# Designing a minibinder against an ABC-type transport auxiliary lipoprotein domain

An arginine projects from a target helix beside an exposed strand, placing a positive charge next to a stretch of open backbone. The target is an ABC-type transport auxiliary lipoprotein component domain-containing protein from Betaproteobacteria.

Target sequence: MKRRHILTCAGAVPLLLAGCASTQVPTRWYELKSEPPEAVPSPRPGDGSVWELSGRLPLPGTLERDTLVVSSGAAGVLPLLGHRWVVPLRDSIPQRLAGDLALLRGEGLVWLSPAPAGVVVARRLRVAIDTLVADEARQTLRLRARWWFTDTAAAATQPPSSGQADIDIALSGPSTDELAAAHRLALWRLARRISGAS

Starting binder, 76 residues: SREAEARALYRRFIRRARRRFGFRWGLSLDFANGEVEAEPTTPPPSASASAEERADYRAFLELHREFLRELREIMQ

Predicted starting complex, target first:
Amino acid sequence: MKRRHILTCAGAVPLLLAGCASTQVPTRWYELKSEPPEAVPSPRPGDGSVWELSGRLPLPGTLERDTLVVSSGAAGVLPLLGHRWVVPLRDSIPQRLAGDLALLRGEGLVWLSPAPAGVVVARRLRVAIDTLVADEARQTLRLRARWWFTDTAAAATQPPSSGQADIDIALSGPSTDELAAAHRLALWRLARRISGAS
Amino acid sequence: SREAEARALYRRFIRRARRRFGFRWGLSLDFANGEVEAEPTTPPPSASASAEERADYRAFLELHREFLRELREIMQ
Repeated sequence: MKRRHILTCAGAVPLLLAGCASTQVPTRWYELKSEPPEAVPSPRPGDGSVWELSGRLPLPGTLERDTLVVSSGAAGVLPLLGHRWVVPLRDSIPQRLAGDLALLRGEGLVWLSPAPAGVVVARRLRVAIDTLVADEARQTLRLRARWWFTDTAAAATQPPSSGQADIDIALSGPSTDELAAAHRLALWRLARRISGAS
Repeated sequence: SREAEARALYRRFIRRARRRFGFRWGLSLDFANGEVEAEPTTPPPSASASAEERADYRAFLELHREFLRELREIMQ
């Protein structure tokens, strides 16, 4: 490259070198948007009790990866190379659920642990995600989750409230962007389920 | 299981709807507390929609009603 005479003799060489350099595949990044994917209903009247959501959610191993994945057959999982979550789902799912529940219950009534100093927590919520995956045909995404409240001292003598959700979402299109959006919609619908049952 | 049959029916419905109407209208399926619910994920056509689009939506609603009938039979 120090000798310009070689470059003039190999006019296609710069294009070939550029072609070789272009073997890198650009990464596309996705996030669970903070804004809810559907219209937010008016908060239902409640007792004004404050919930604290545990930030430690059990997740299936497929969600511990930074790539988006789809299921394949009975046991297979296909990572979507070049399609990644900008924030690990282990961190973003609790944030989205706490935000969604706060929108559904009322501002200041749901906090991701720890709640601010001076806030009196009436109930502690735990959520476990058992399944959150679409099939490789990208027809539907399935969410299976369980949720339960753990006692404060005042509630120690009562059985904890608990529930489960098993939700299928039809994807809104064939792209990976719509796959990511389906994850967001499923989590919003889970928040609605938790809010409505409690 | 009944839930597995219901999901197979739901996936067939979604394929049929996509062949006829594309991605214009969608549905979620939710198994809750021994019941099953189906909820739209898309709004109905706007008031300014063409007569063709409104007729297509009526055809979608007929397909949706057929799906709900079959779903109820599975879940009995």

Every structure and outcome here is computed rather than measured, with each effect reflecting how a structure prediction model rates the interface.

At the start, the binder's first strand pairs with target Asp166, Asp168 and Ala170. Its first helix lies against target Gln139 and Thr140, and its second strand passes that arginine, Arg189. Each mutant is made from the best design so far, the incumbent, and compared with it.

1. What happens when D30N+E39N neutralizes acids on the binder's strands? Prediction: The mutant ranks far worse. Binder Asp30 forms a salt bridge with target Arg193, as Glu39 does with target Arg189 and Arg192. With asparagines there, the model cannot place the binder reliably. Lost charge pairing is a likely cause, though the edits cannot be judged separately.

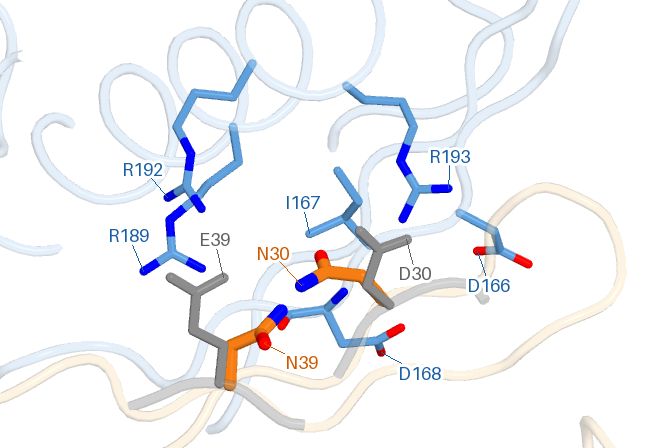
D30N+E39N is laid onto the incumbent's pose near target Arg189, Arg192 and Arg193, with old side chains gray, new ones orange and target residues blue. Here and below, any dashes link polar atoms that lie close in one sampled model; the text counts only contacts that most of the models share.

2. How does the binder take L29D+N33P? Prediction: The calculation strongly disfavors it. Binder Leu29 pairs its backbone with target Asp168, while loop residue Asn33 only grazes target Arg193. The mutant has no dependable docking. An aspartate may be repelled by the acidic target strand, and proline may distort the binder's loop.

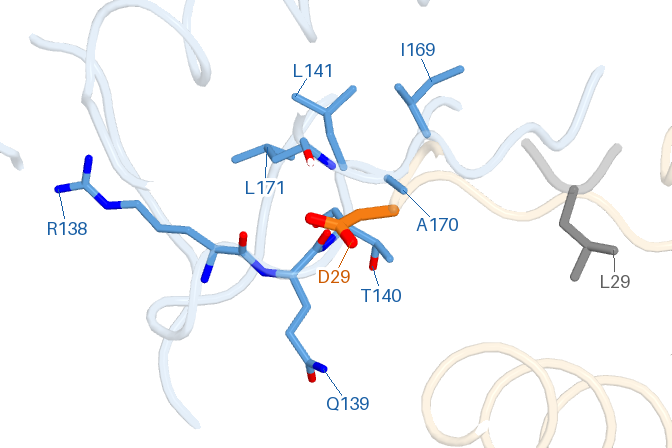
L29D is overlaid on the incumbent's pose, with target Gln139, Thr140, Ile169 and Ala170.

3. What about D30K+F31W, both in the first strand? Prediction: Predicted affinity decreases sharply. Binder Asp30 pairs with target Arg193, and Phe31 rests on target Asp166 while bonding to its backbone. The new arrangement is too uncertain to read. Lysine facing arginine plausibly causes repulsion, although tryptophan's bulk could also contribute.

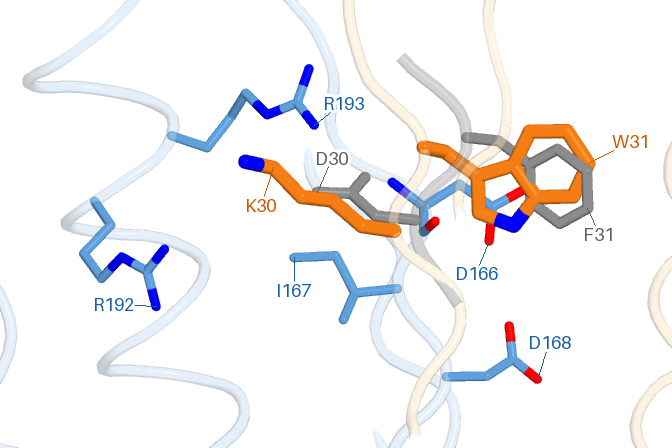
D30K+F31W is superimposed on the incumbent's pose beside target Asp166, Ile167 and Arg193.

4. Where does R11L+F23Y fall? Prediction: It ranks better and becomes the incumbent. In the binder's loop, Tyr23 covers target Ser172, Gly173 and Pro174 just as phenylalanine does. In the first helix, Leu11 keeps arginine's faint contact with target Gln139 and Thr140 but no longer reaches Asp135. Such similar contacts do not explain the gain.

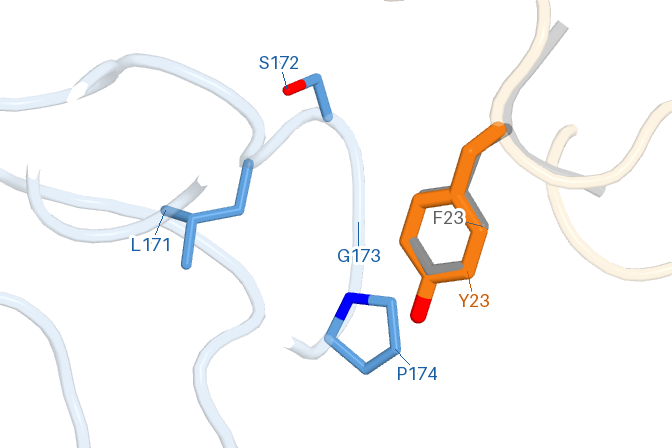
F23Y is shown with target Leu171, Ser172, Gly173 and Pro174.

5. What does Y10F+L29Y do? Prediction: It ranks far worse. Binder Tyr10, in the first helix, lies against target Thr140 and Asp168 and hydrogen-bonds to the backbone of Asp168 and Ala170. Phenylalanine keeps only the Asp168 packing, suggesting that the hydroxyl matters. Binder Tyr29 preserves strand pairing but may share the blame, and binder Arg7 loses its salt bridge to target Asp166.

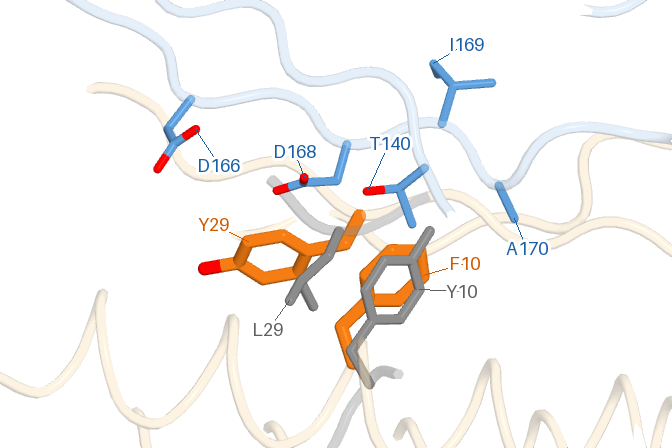
Y10F+L29Y appears with target Thr140, Asp166, Asp168 and Ala170.

6. How does L11M+L27V compare? Prediction: Predicted affinity decreases. Binder Met11 sits more closely against target Gln139 and Thr140 than leucine does, but Val27 loses the backbone hydrogen bond that Leu27 makes to target Ala170. Frayed strand pairing may outweigh the added packing.

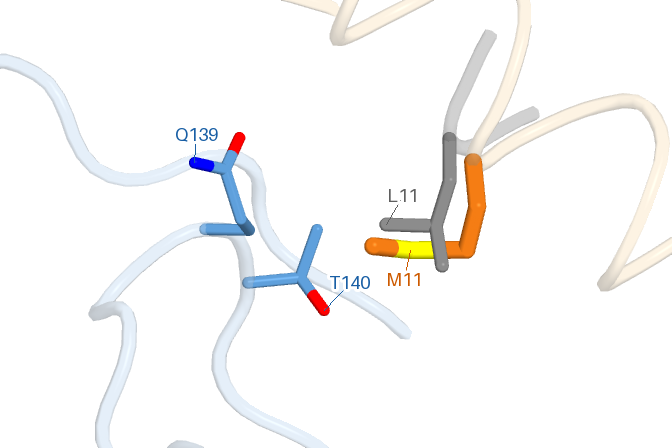
L11M is drawn beside target Gln139 and Thr140.

7. What follows from Y23G+L29Y? Prediction: This mutant is heavily disfavored by the calculation. Glycine removes the binder ring covering target Ser172 through Pro174, and tyrosine enlarges the residue paired with target Asp168. No trustworthy complex emerges. Lost loop packing and a crowded strand are both possible causes.

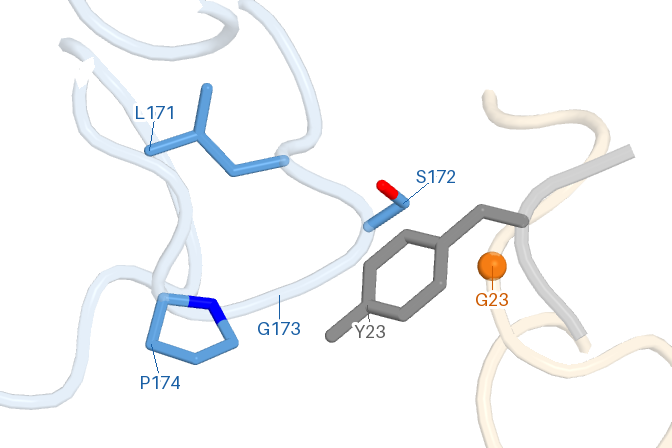
Y23G is shown by the target loop from Leu171 to Pro174.

8. And R18V+P40T? Prediction: The ranking is far worse. Binder Arg18 reaches from the first helix to the backbone of target Gln139 and Leu171, while the backbone of binder Pro40 bonds to target Arg189. The mutant's position is unresolved. Valine's short, nonpolar side chain cannot make arginine's hydrogen bonds, which may account for part of the drop.

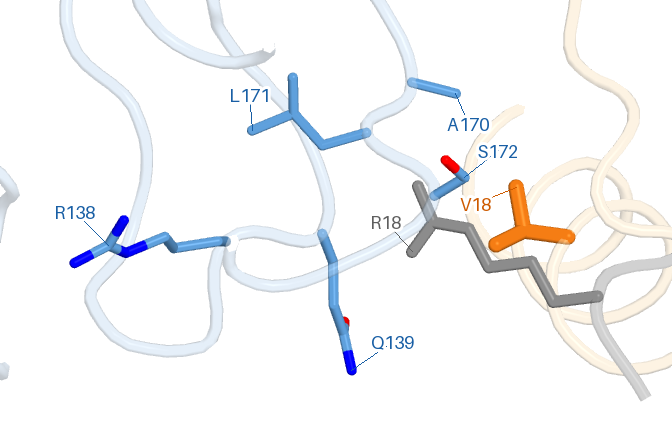
R18V appears among target Arg138, Gln139, Leu171 and Ser172.

9. How does Y23G+F31T fare? Prediction: It ranks worse. Binder Gly23 retains only a glancing contact with target Ser172 in place of tyrosine's broad packing. Binder Thr31 keeps the backbone bond to target Asp166 but gives up phenylalanine's packing there. The smaller side chains probably bury less surface, though docking is still modelled without a ring at 23.

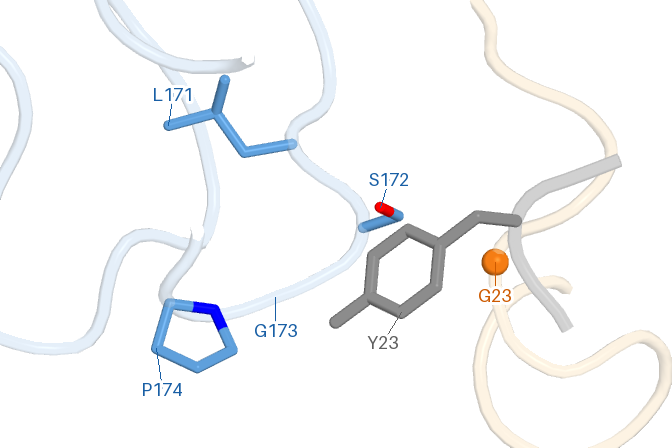
Y23G is drawn with target Leu171, Ser172, Gly173 and Pro174.

10. What do the tryptophans of R15W+E39W bring? Prediction: A large decrease in predicted affinity. Binder Trp15 loses arginine's hydrogen bond to target Gln139. Binder Trp39 still leans on target Arg189 but cannot form glutamate's salt bridges to Arg189 and Arg192. Together with mutant 1, this suggests that position 39 needs its charge, although neither mutant isolates it.

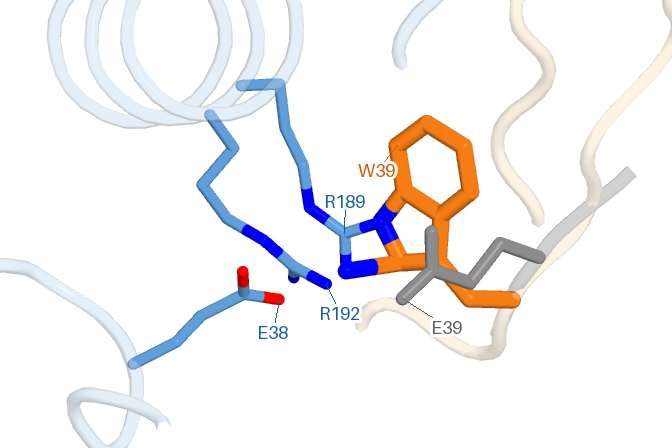
E39W is shown with target Glu38, Arg189 and Arg192.

11. What is the effect of L11Y+S28A? Prediction: The calculation strongly disfavors the pair. Binder Tyr11 improves on leucine's light touch, contacting target Thr140 and hydrogen-bonding to Asp168. Binder Ala28, however, lacks the serine hydroxyl that bonds to target Arg189, and binder Glu39 stops packing against that arginine. Serine may help hold Arg189 in position.

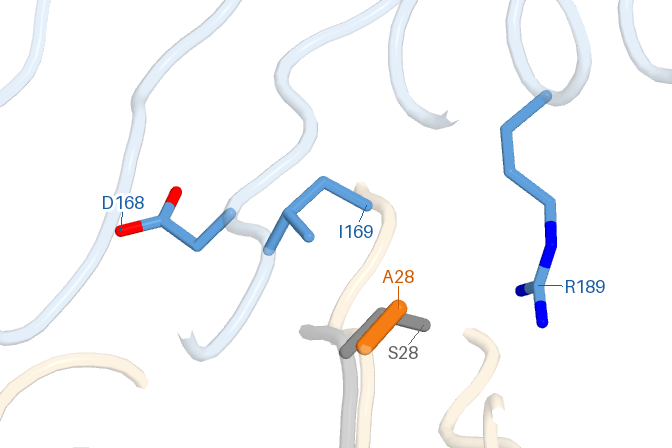
S28A appears beside target Asp168, Ile169 and Arg189.

12. Where does Y23Q+F31S land? Prediction: It ranks far worse than the incumbent. The binder's rings lie on the target's Ser172 to Pro174 loop and on Asp166, and with polar replacements the model finds no convincing placement. As in mutant 9, losing aromatic surface at both ends of the strand is a reasonable explanation.

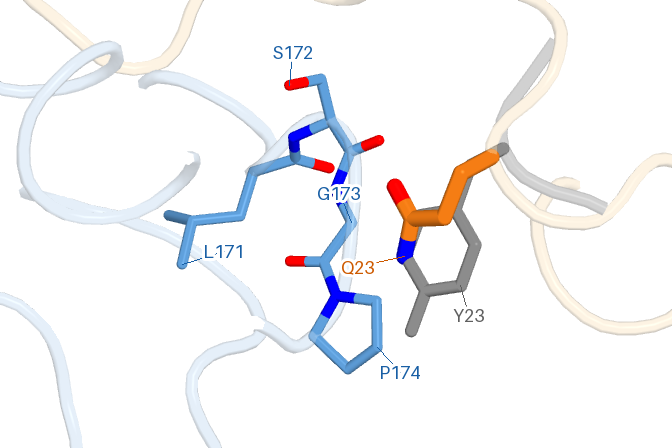
Y23Q is laid onto the incumbent's pose next to target Leu171 through Pro174.

13. What comes of the alanines in Y10A+L27A? Prediction: Predicted affinity decreases greatly. Binder Ala10 makes no lasting contact, whereas tyrosine engages target Thr140, Asp168 and Ala170. Binder Ala27 keeps its backbone bond to target Ala170. The contacts point toward the missing tyrosine, but Leu27 could also support the binder's fold.

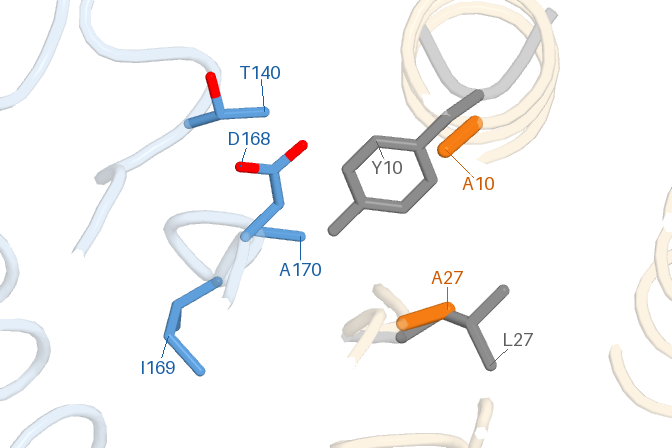
Y10A+L27A is drawn with target Thr140, Asp168, Ile169 and Ala170.

14. How is R18L+S28Q received? Prediction: It is strongly disfavored by the calculation. Leucine cannot reproduce binder Arg18's hydrogen bonds to target Gln139 and Leu171, and glutamine may be too long where binder Ser28 meets target Arg189. Both ideas remain tentative because the mutant's docking is uncertain.

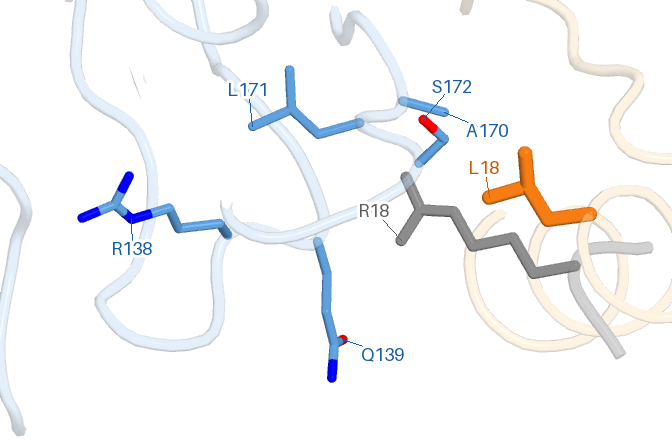
R18L is shown among target Arg138, Gln139, Leu171 and Ser172.

15. What does L29F+E37D change? Prediction: The mutant ranks far worse. Binder Phe29 keeps the backbone pairing with target Asp168, and Asp37 turns a marginal contact with target Arg193 into a salt bridge. Yet binder Arg7, Tyr10 and Arg15 lose bonds to target Asp166, Asp168 and Gln139, respectively. A ring at 29 may displace the first helix, which would also fit the L29Y mutants.

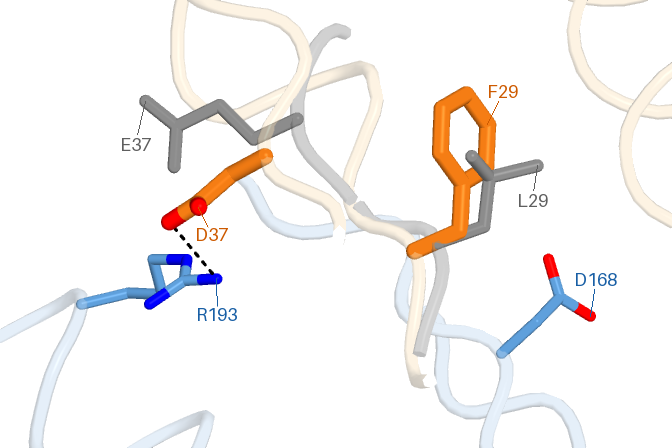
L29F+E37D appears with target Asp168 and Arg193.

16. What about R7D+R15T, both in the first helix? Prediction: There is a steep decrease in predicted affinity. Binder Arg7 forms salt bridges with target Asp166 and Asp168, despite nearby target Arg142, and binder Arg15 bonds to target Gln139. The mutant yields no credible arrangement. Placing an aspartate against the target's aspartates is the likeliest difficulty.

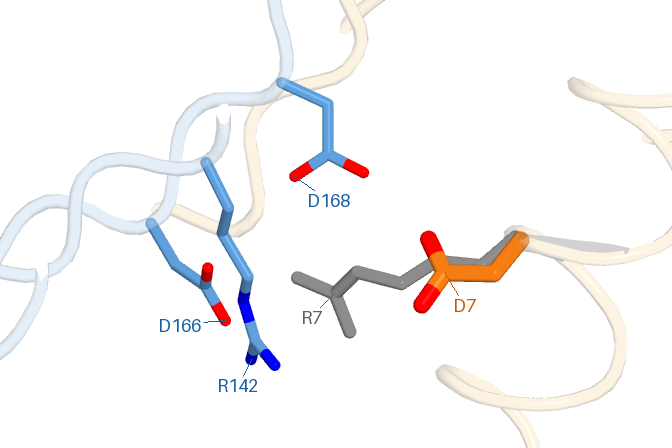
R7D is overlaid on the incumbent's pose near target Arg142, Asp166 and Asp168.

17. How does F31Y+A38T compare? Prediction: The calculation favors it, and both edits join the incumbent. Binder Tyr31 keeps the backbone bond to target Asp166 without phenylalanine's packing, while Thr38, like alanine, has no stable target contact. Elsewhere, binder Leu11 and Ile14 settle onto target Thr140 and binder Tyr23 bonds to the backbone of target Arg138, though other contacts lapse, including binder Arg15's bond to target Gln139. The benefit may therefore be indirect.

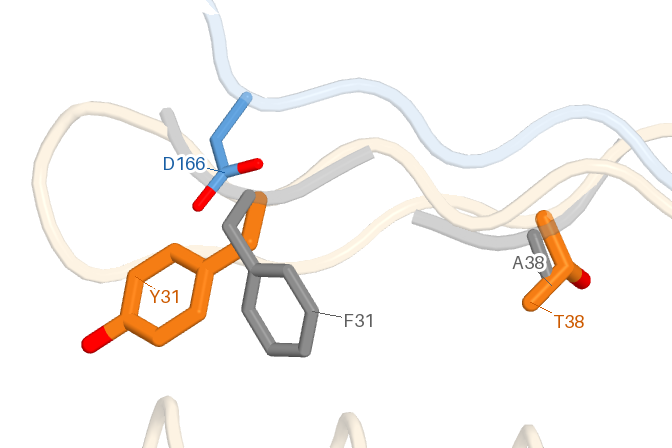
F31Y+A38T is drawn with target Asp166.

18. What follows from D30E+P40K? Prediction: Predicted affinity increases, making this the incumbent. Binder Glu30 retains aspartate's contacts with target Ile167 and Arg193, adds a salt bridge to Arg189 and lies along both arginines. Binder Lys40 loses proline's backbone bond to target Arg189. Further along, binder Ala32 meets target Ala165, and binder Asn33 pairs with target Gln164. Glutamate's longer reach plausibly helps, but its effect is not separated from lysine's.

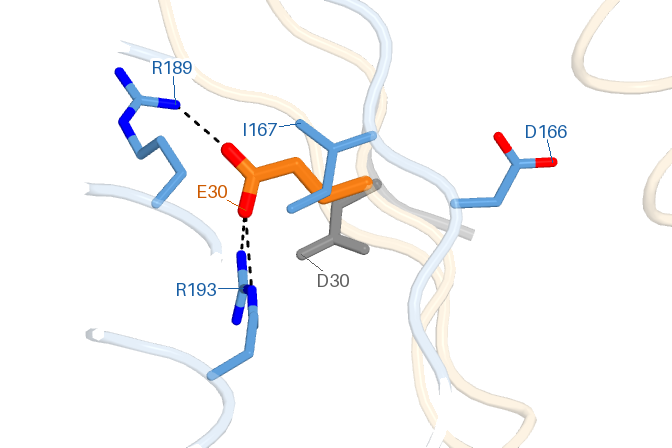
D30E is shown with target Asp166, Ile167, Arg189 and Arg193.

The best design overall is mutant 18, which carries R11L+F23Y+D30E+F31Y+A38T+P40K. It ranks far better than the start, and its interface is predicted with confidence.

Final sequence: SREAEARALYLRFIRRARRRFGYRWGLSLEYANGEVETEKTTPPPSASASAEERADYRAFLELHREFLRELREIMQ

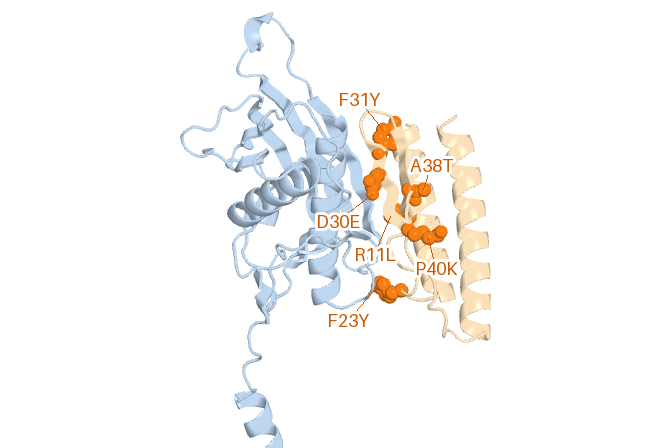
The whole final complex shows the target in pale blue and the binder in pale orange, with side chains that differ from the start as orange spheres.

What, then, does this target want? The predictions favor a binder strand whose positions 27, 29, 31 and 33 pair with the backbone of target Ala170, Asp168, Asp166 and Gln164. Around that strand, they favor complementary charges: binder Glu30 and Glu39 against target Arg189, Arg192 and Arg193, and binder Arg7 against target Asp168. The small hydroxyl of binder Ser28 adds a bond to target Arg189.

Toward the target's loops, the favored binder has Tyr10 and Arg18 for hydrogen bonds to exposed backbone, and an aromatic residue at 23 to cover target Leu171 through Pro174. It also keeps leucine at 27 and 29 and a ring at 31.

The predictions argue against neutralizing or reversing the paired charges, trimming those rings, replacing binder Arg18 with a hydrophobic residue or Ser28 with alanine or glutamine, and putting an aromatic or acidic side chain at 29. Because every mutant combines edits, each preference for a single position remains an inference.